# Minibinder design against a putative cAMP-binding protein from Leptospira

Target sequence: MNVEHLRKYITEVRIDHFAQGTKVFSEGEDCNGKMYFVFSGLLQVYKRKATGEDQYVRDIKPGEFFGEMALVFPSPRAATIVAASEDTKVGTITKDIFLGMGKESPGFLSVILHSIINRLTAVEDTISEKQKELHILINGIHEKSSEGSNTESVTVSEENTQDSLPQEPVDETNKIEPSSKDATSEVQK

Starting binder sequence: SLDELIFFMHFLKVLGVPLKPMISSDGEAKIIVYDEDGNIKSIIRAKNLSEEEKKELDKEIEEVLN

None of these binders was made or assayed; all structures and effects on binding are predictions.

## 1. Positions 14 and 15

The binder changes V14→L and L15→F ranked lower than the parent sequence. On the binder's first helix, V14 had rested against target F37, G63 and V111, and L15 against target M1, F108 and V111. The mutant could not be placed reliably. Its larger side chains may have crowded this patch, though neither was tried alone.

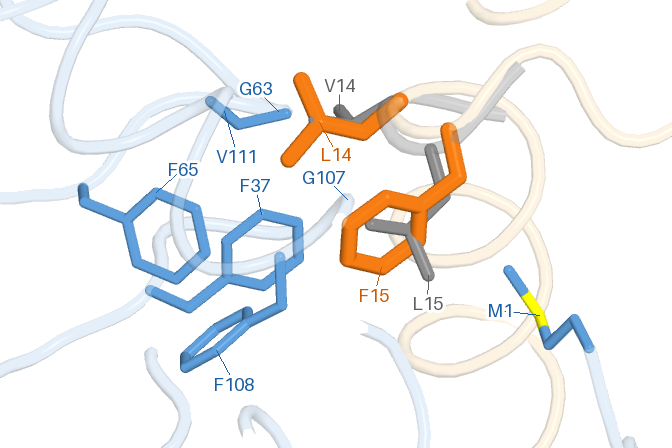
V14→L and L15→F near target F37, G63, F108 and V111, with old side chains gray, new ones orange and target residues blue. Here and below, any dashes link polar atoms that lie close in one sampled model; the text goes by what most predictions agree on, which may be fewer bonds.

## 2. Position 10

With H10→W, the modelled interface improved. Tryptophan kept histidine's packing on target F37 and F39 and its hydrogen bond to the F39 backbone, while also reaching target P62 and G63. The broader ring probably buried more surface without giving up a hydrogen-bond donor. This mutant became the parent sequence.

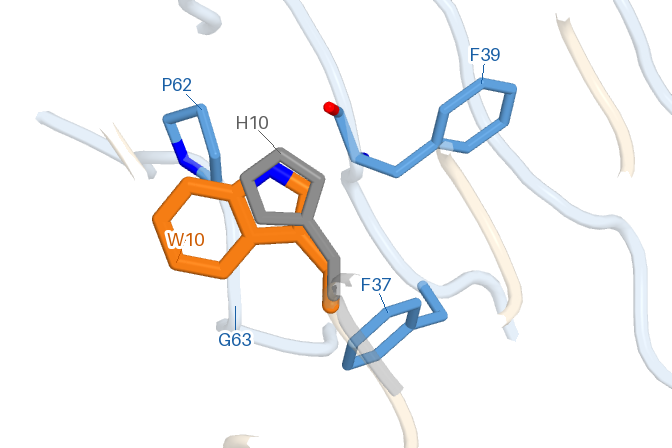
H10→W beside target F37, F39, P62 and G63.

## 3. Positions 3, 6, 11 and 60

Together, D3→N, I6→V, F11→E and E60→K were predicted to be strongly deleterious, and no dependable pose emerged. Binder F11 had sat among target L6, I10, F37, M101 and F108, so burying a charge there was a plausible cause. The mutant also gave up D3's salt bridge to target K89, however, and altered side chains that had met target F39 and S40.

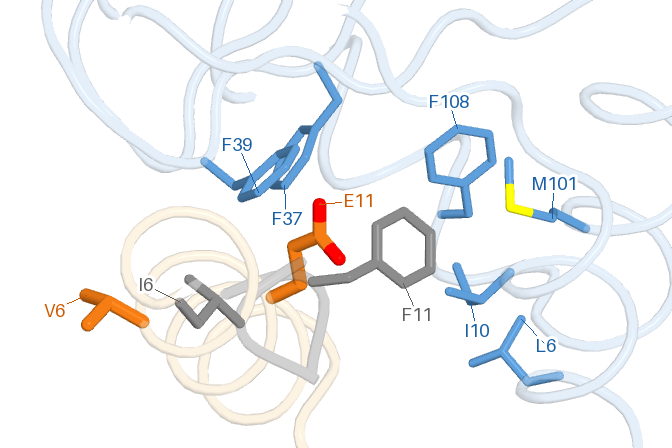
F11→E and I6→V laid onto the parent's pose, near target I10, F37, F39 and F108.

## 4. Positions 4, 10, 41 and 42

The mutant carrying E4→D, W10→K, K41→L and S42→A ranked far lower. Its binding mode was uncertain, but lysine was probably a poor substitute for the ring covering target F37 and F39. On the binder's third strand, K41 and S42 had hydrogen-bonded to the target's M1 backbone and E4, respectively, and both lost their polar side chains.

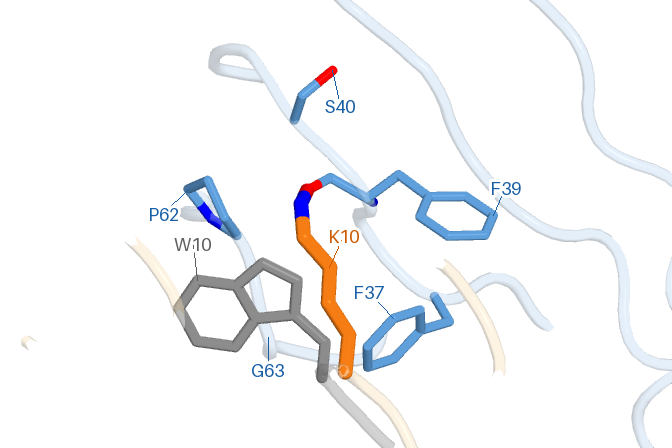
W10→K near target F37, F39, P62 and G63.

## 5. Position 15

L15→E alone made the modelled interface deteriorate sharply, leaving no trustworthy pose. Leucine had packed against target M1 and F108. A carboxylate among these nonpolar groups would likely shed water without finding a compensating partner.

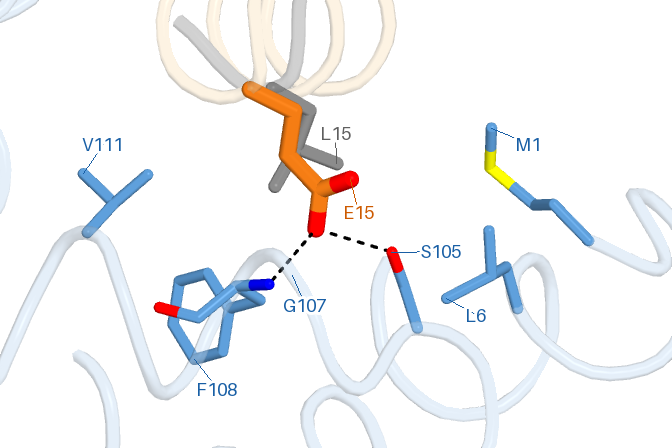
L15→E near target M1, F108 and V111.

## 6. Positions 7, 8, 15 and 41

Combining F7→L, F8→R, L15→V and K41→R ranked far lower, and the complex could not be modelled with confidence. Binder F7 had spanned target I10, V13, F37, F39 and G91. Shrinking both it and L15 may have loosened the hydrophobic core, while arginine at position 8 could have repelled target R7.

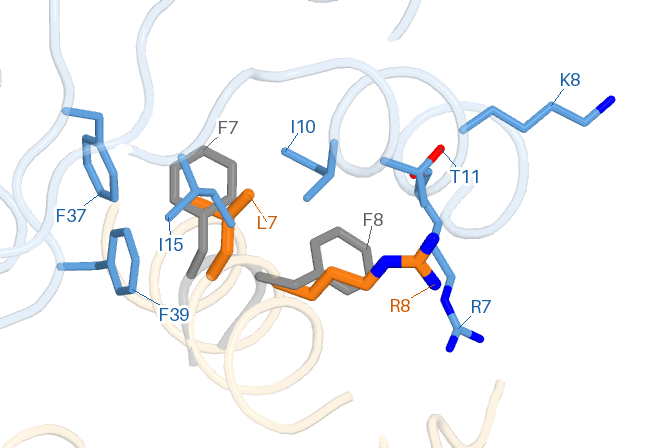
F7→L and F8→R laid onto the parent's pose, near target R7, I10, F37 and F39.

## 7. Positions 6, 8, 11 and 45

I6→A, F8→M, F11→Y and R45→M were jointly predicted to be highly deleterious. Binder R45 had only grazed target R7, so the helix changes seemed likelier causes: alanine offered less to target F39, and tyrosine brought a hydroxyl into F11's nonpolar site. With no reliable pose, this remained conjecture.

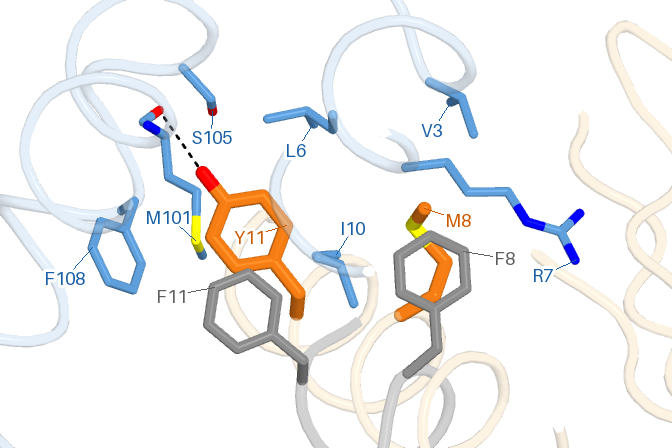
F11→Y and F8→M near target L6, I10, M101 and F108.

## 8. Positions 8 and 41

The modelled interface improved with F8→Q and K41→Q. Binder F8 had packed on target V3, L6, R7 and I10; glutamine retained I10 and hydrogen-bonded to R7. Binder Q41 traded lysine's bond to the target M1 backbone for one to the V3 backbone, and packed on V3 too. Neutral amides apparently suited this partly polar edge, although their contributions were not separated. Both changes were carried forward.

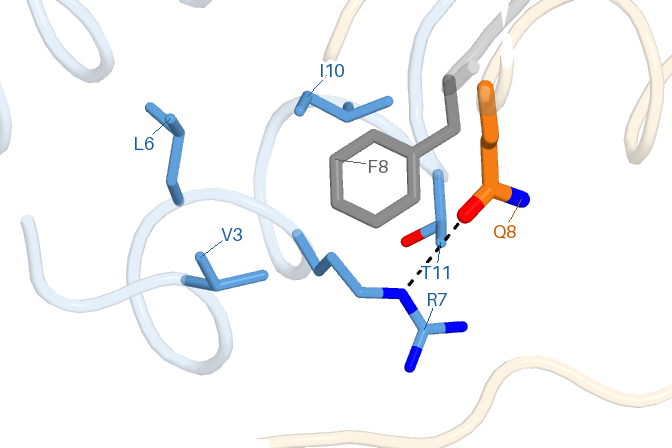
F8→Q beside target V3, L6, R7 and I10.

## 9. Positions 6 and 41

Introducing I6→F and Q41→W gave a mutant that ranked lower. Phenylalanine met target F39, as isoleucine had. Tryptophan packed on target V3 and E4 but lost the hydrogen bond to the V3 backbone, and binder I44 lost contact with target R7. The added bulk seemingly did not repay these losses.

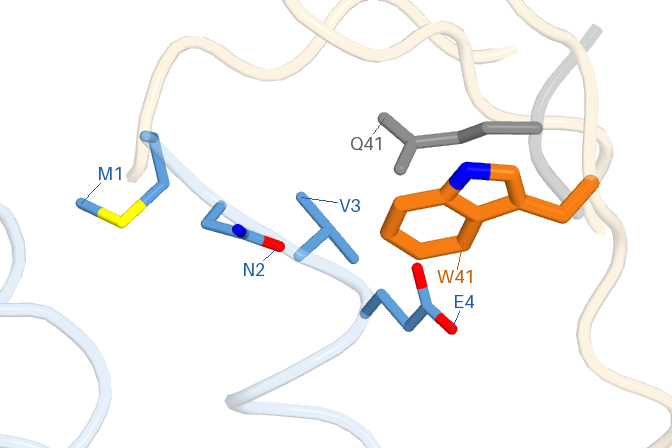
Q41→W beside target V3 and E4.

## 10. Positions 3, 10, 23 and 41

The modelled interface deteriorated greatly with D3→S, W10→F, I23→K and Q41→L. Serine lost the hydrogen bond to target H17 and the salt bridge to K89. Binder F10 and L41 still packed against the target, but no longer bonded to its F39 and V3 backbones. Position 23 had no lasting target contact either way. The combined loss of polar anchors was a likely explanation.

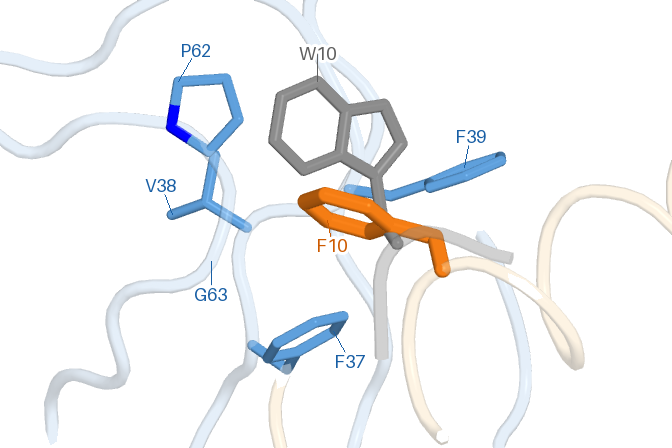
W10→F beside target F37, F39, P62 and G63.

## 11. Positions 4, 6, 21 and 59

E4→R, I6→M, P21→V and K59→R were together predicted to be beneficial. Binder R4 kept glutamate's packing on target I15 and added hydrogen bonds to the backbone of target I10 and V13, as suits a long side chain rich in donors. Binder M6 stayed on target F39, while positions 21 and 59 made no persistent target contact. The new bonds were a plausible, though not isolated, source of the gain. All four changes entered the parent sequence.

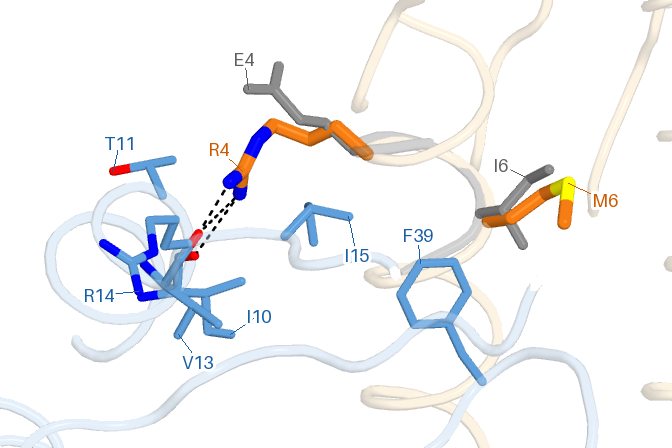
E4→R and I6→M near target I10, V13, I15 and F39.

## 12. Position 3

On its own, D3→I ranked lower. Isoleucine packed on target I15, F39 and K89, but the hydrogen bond to H17 disappeared, as did the salt bridges from binder D3 and E56 to K89. Charge pairing appeared to matter more here than nonpolar contact.

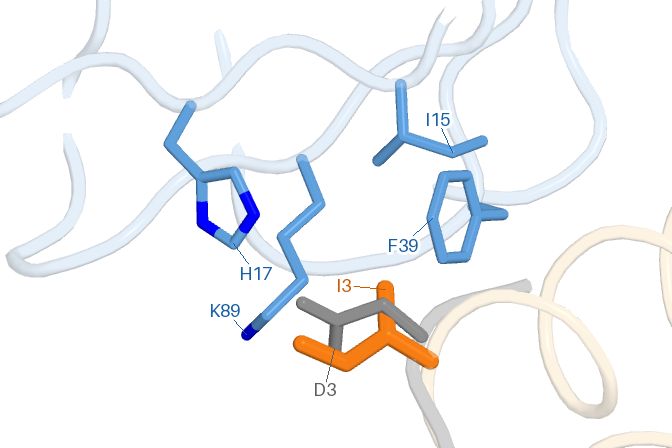
D3→I beside target I15, H17, F39 and K89.

## 13. Positions 14 and 42

V14→T with S42→D was predicted to be neutral. Threonine kept valine's contact with target F37 but not G63. Aspartate exchanged serine's hydrogen bonds to target E4 and R7 for a salt bridge with R7, perhaps an even trade. The parent sequence was retained.

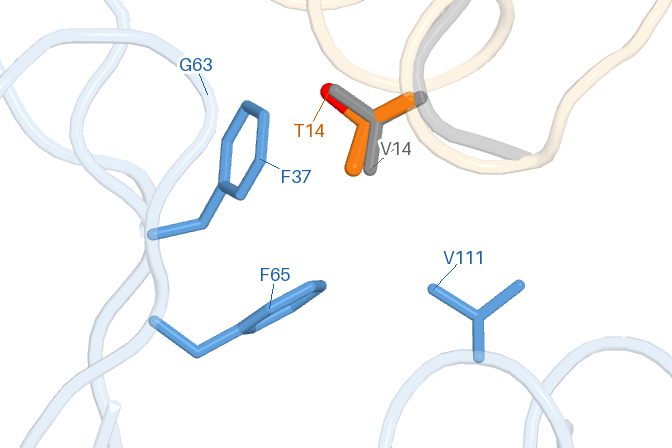
V14→T near target F37 and G63.

## 14. Positions 6, 7, 15 and 56

A mutant with M6→F, F7→K, L15→M and E56→A ranked far lower. Lysine hydrogen-bonded to the backbone of target T11 and V13 but left F37 and G91, while binder R4 lost its backbone bonds. Binder F6 hardly reached target F39, M15 shifted from target M1 and V111 toward L6 and M101, and A56 could not pair with target K89. Any of these losses could have contributed.

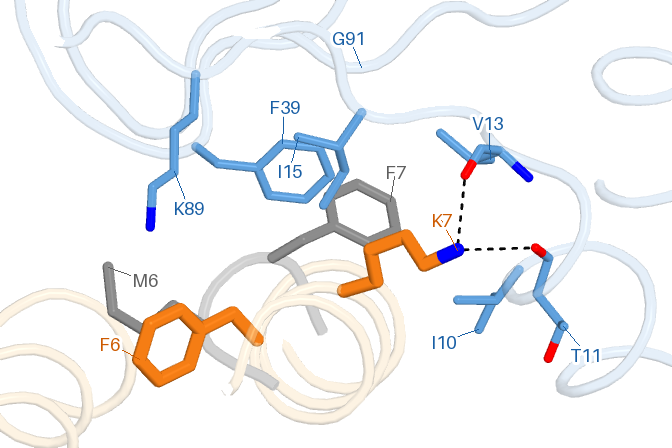
F7→K and M6→F near target T11, V13, I15 and F39.

## 15. Position 14

By itself, V14→T left the ranking essentially unchanged and was not adopted. Threonine again touched target F37 and lost G63. Its branched shape resembles valine's, which may explain why the hydroxyl was tolerated.

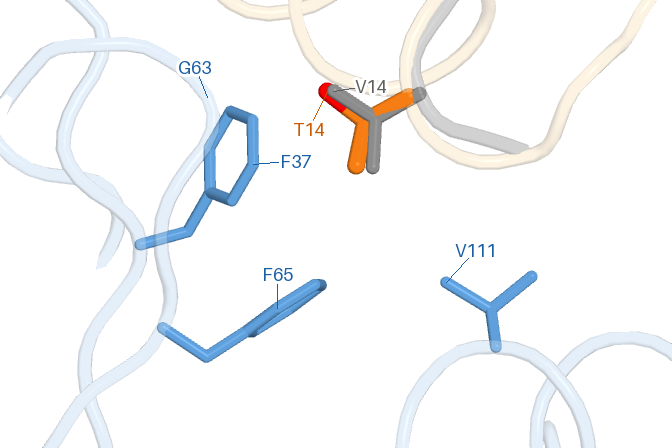
V14→T near target F37, G63, F65 and V111.

## 16. Positions 14 and 19

Pairing V14→T with L19→M was also predicted to be neutral. This time threonine hydrogen-bonded to the target G63 backbone while packing on F37, with no evident benefit. Position 19, on the binder's first strand, had no stable target contact before or after. Neither change was kept.

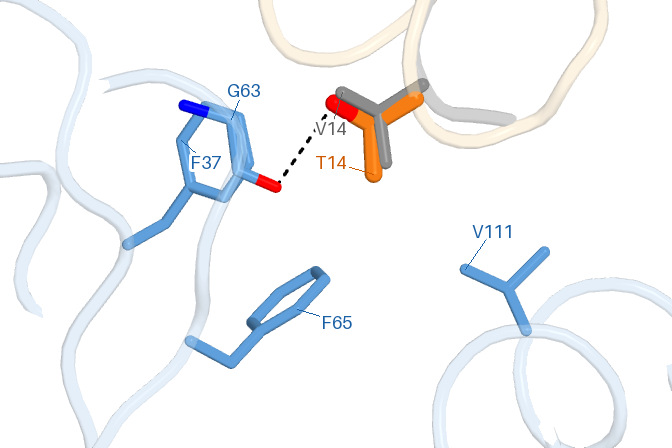
V14→T beside target F37 and G63.

## 17. Position 40

The I40→V mutant ranked about level with the parent sequence, which stayed in place. Neither side chain in this binder loop engaged the target consistently, so removing a methyl group presumably mattered little.

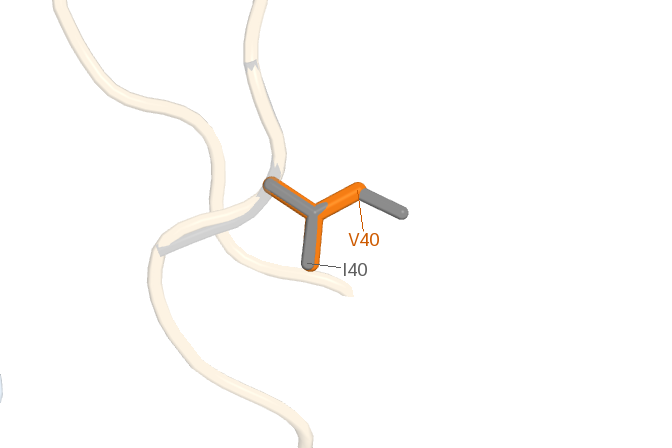
I40→V, with no target residue near enough to be drawn.

## 18. Positions 3 and 7

With D3→N and F7→L, the modelled interface deteriorated. Asparagine hydrogen-bonded to target K89 but lost the salt bridge and the bond to H17. Leucine kept target V13, I15, F37 and F39 but fell short of G91. Lost charge, reduced reach or both could have been responsible.

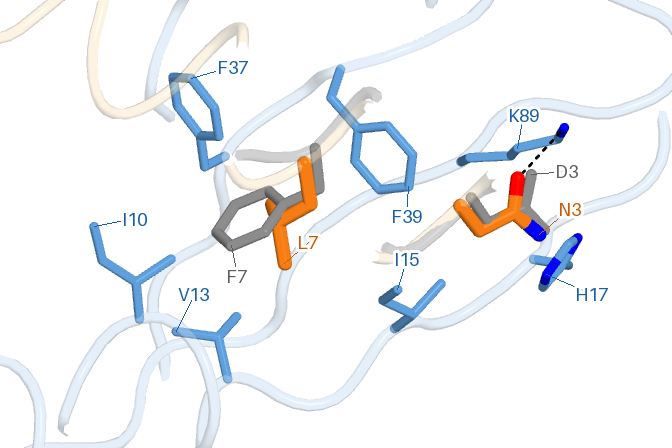
F7→L and D3→N near target H17, F37, F39 and K89.

## What the predictions favor

The best design was mutant 11, which ranked far above the start and had a confidently modelled interface. It carried E4→R, I6→M, F8→Q, H10→W, P21→V, K41→Q and K59→R.

Final binder sequence: SLDRLMFQMWFLKVLGVPLKVMISSDGEAKIIVYDEDGNIQSIIRAKNLSEEEKKELDREIEEVLN

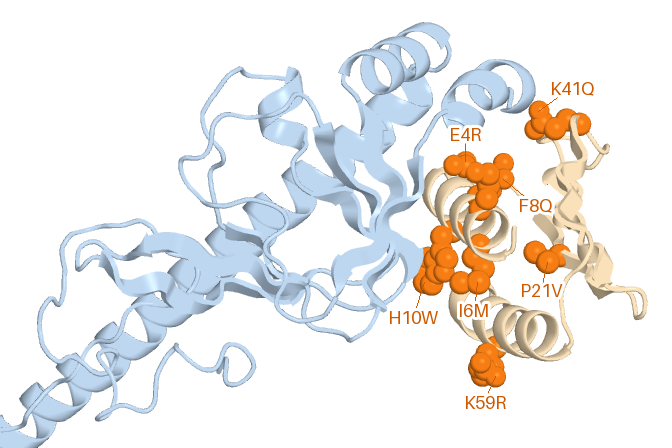
The final complex, with the target pale blue, the binder pale orange and side chains that differ from the start as orange spheres.

The predictions favored a hydrophobic face on the binder's first helix: F7 and W10 over target F37 and F39, F11 against target I10, F65, M101 and F108, and L15 against target M1, F108 and V111. W10, which combined a broad ring with a backbone hydrogen bond, was the only change shown to help by itself. Position 14 accepted small branched side chains, valine or threonine.

Around that core, the models favored polar anchors: acidic D3 and E56 for target K89, R4 for the backbone of target I10 and V13, Q41 for that of target M1 and V3, and serine or aspartate at 42 for target R7. Binder position 8 did not need a ring, since glutamine served there.

The clearest things to avoid were a negative charge at binder position 15 and a hydrophobic replacement for D3. Replacing F7 or F11, adding bulk at 14 and 15, or removing the amide at 41 also accompanied lower rankings, though only in combination with other changes.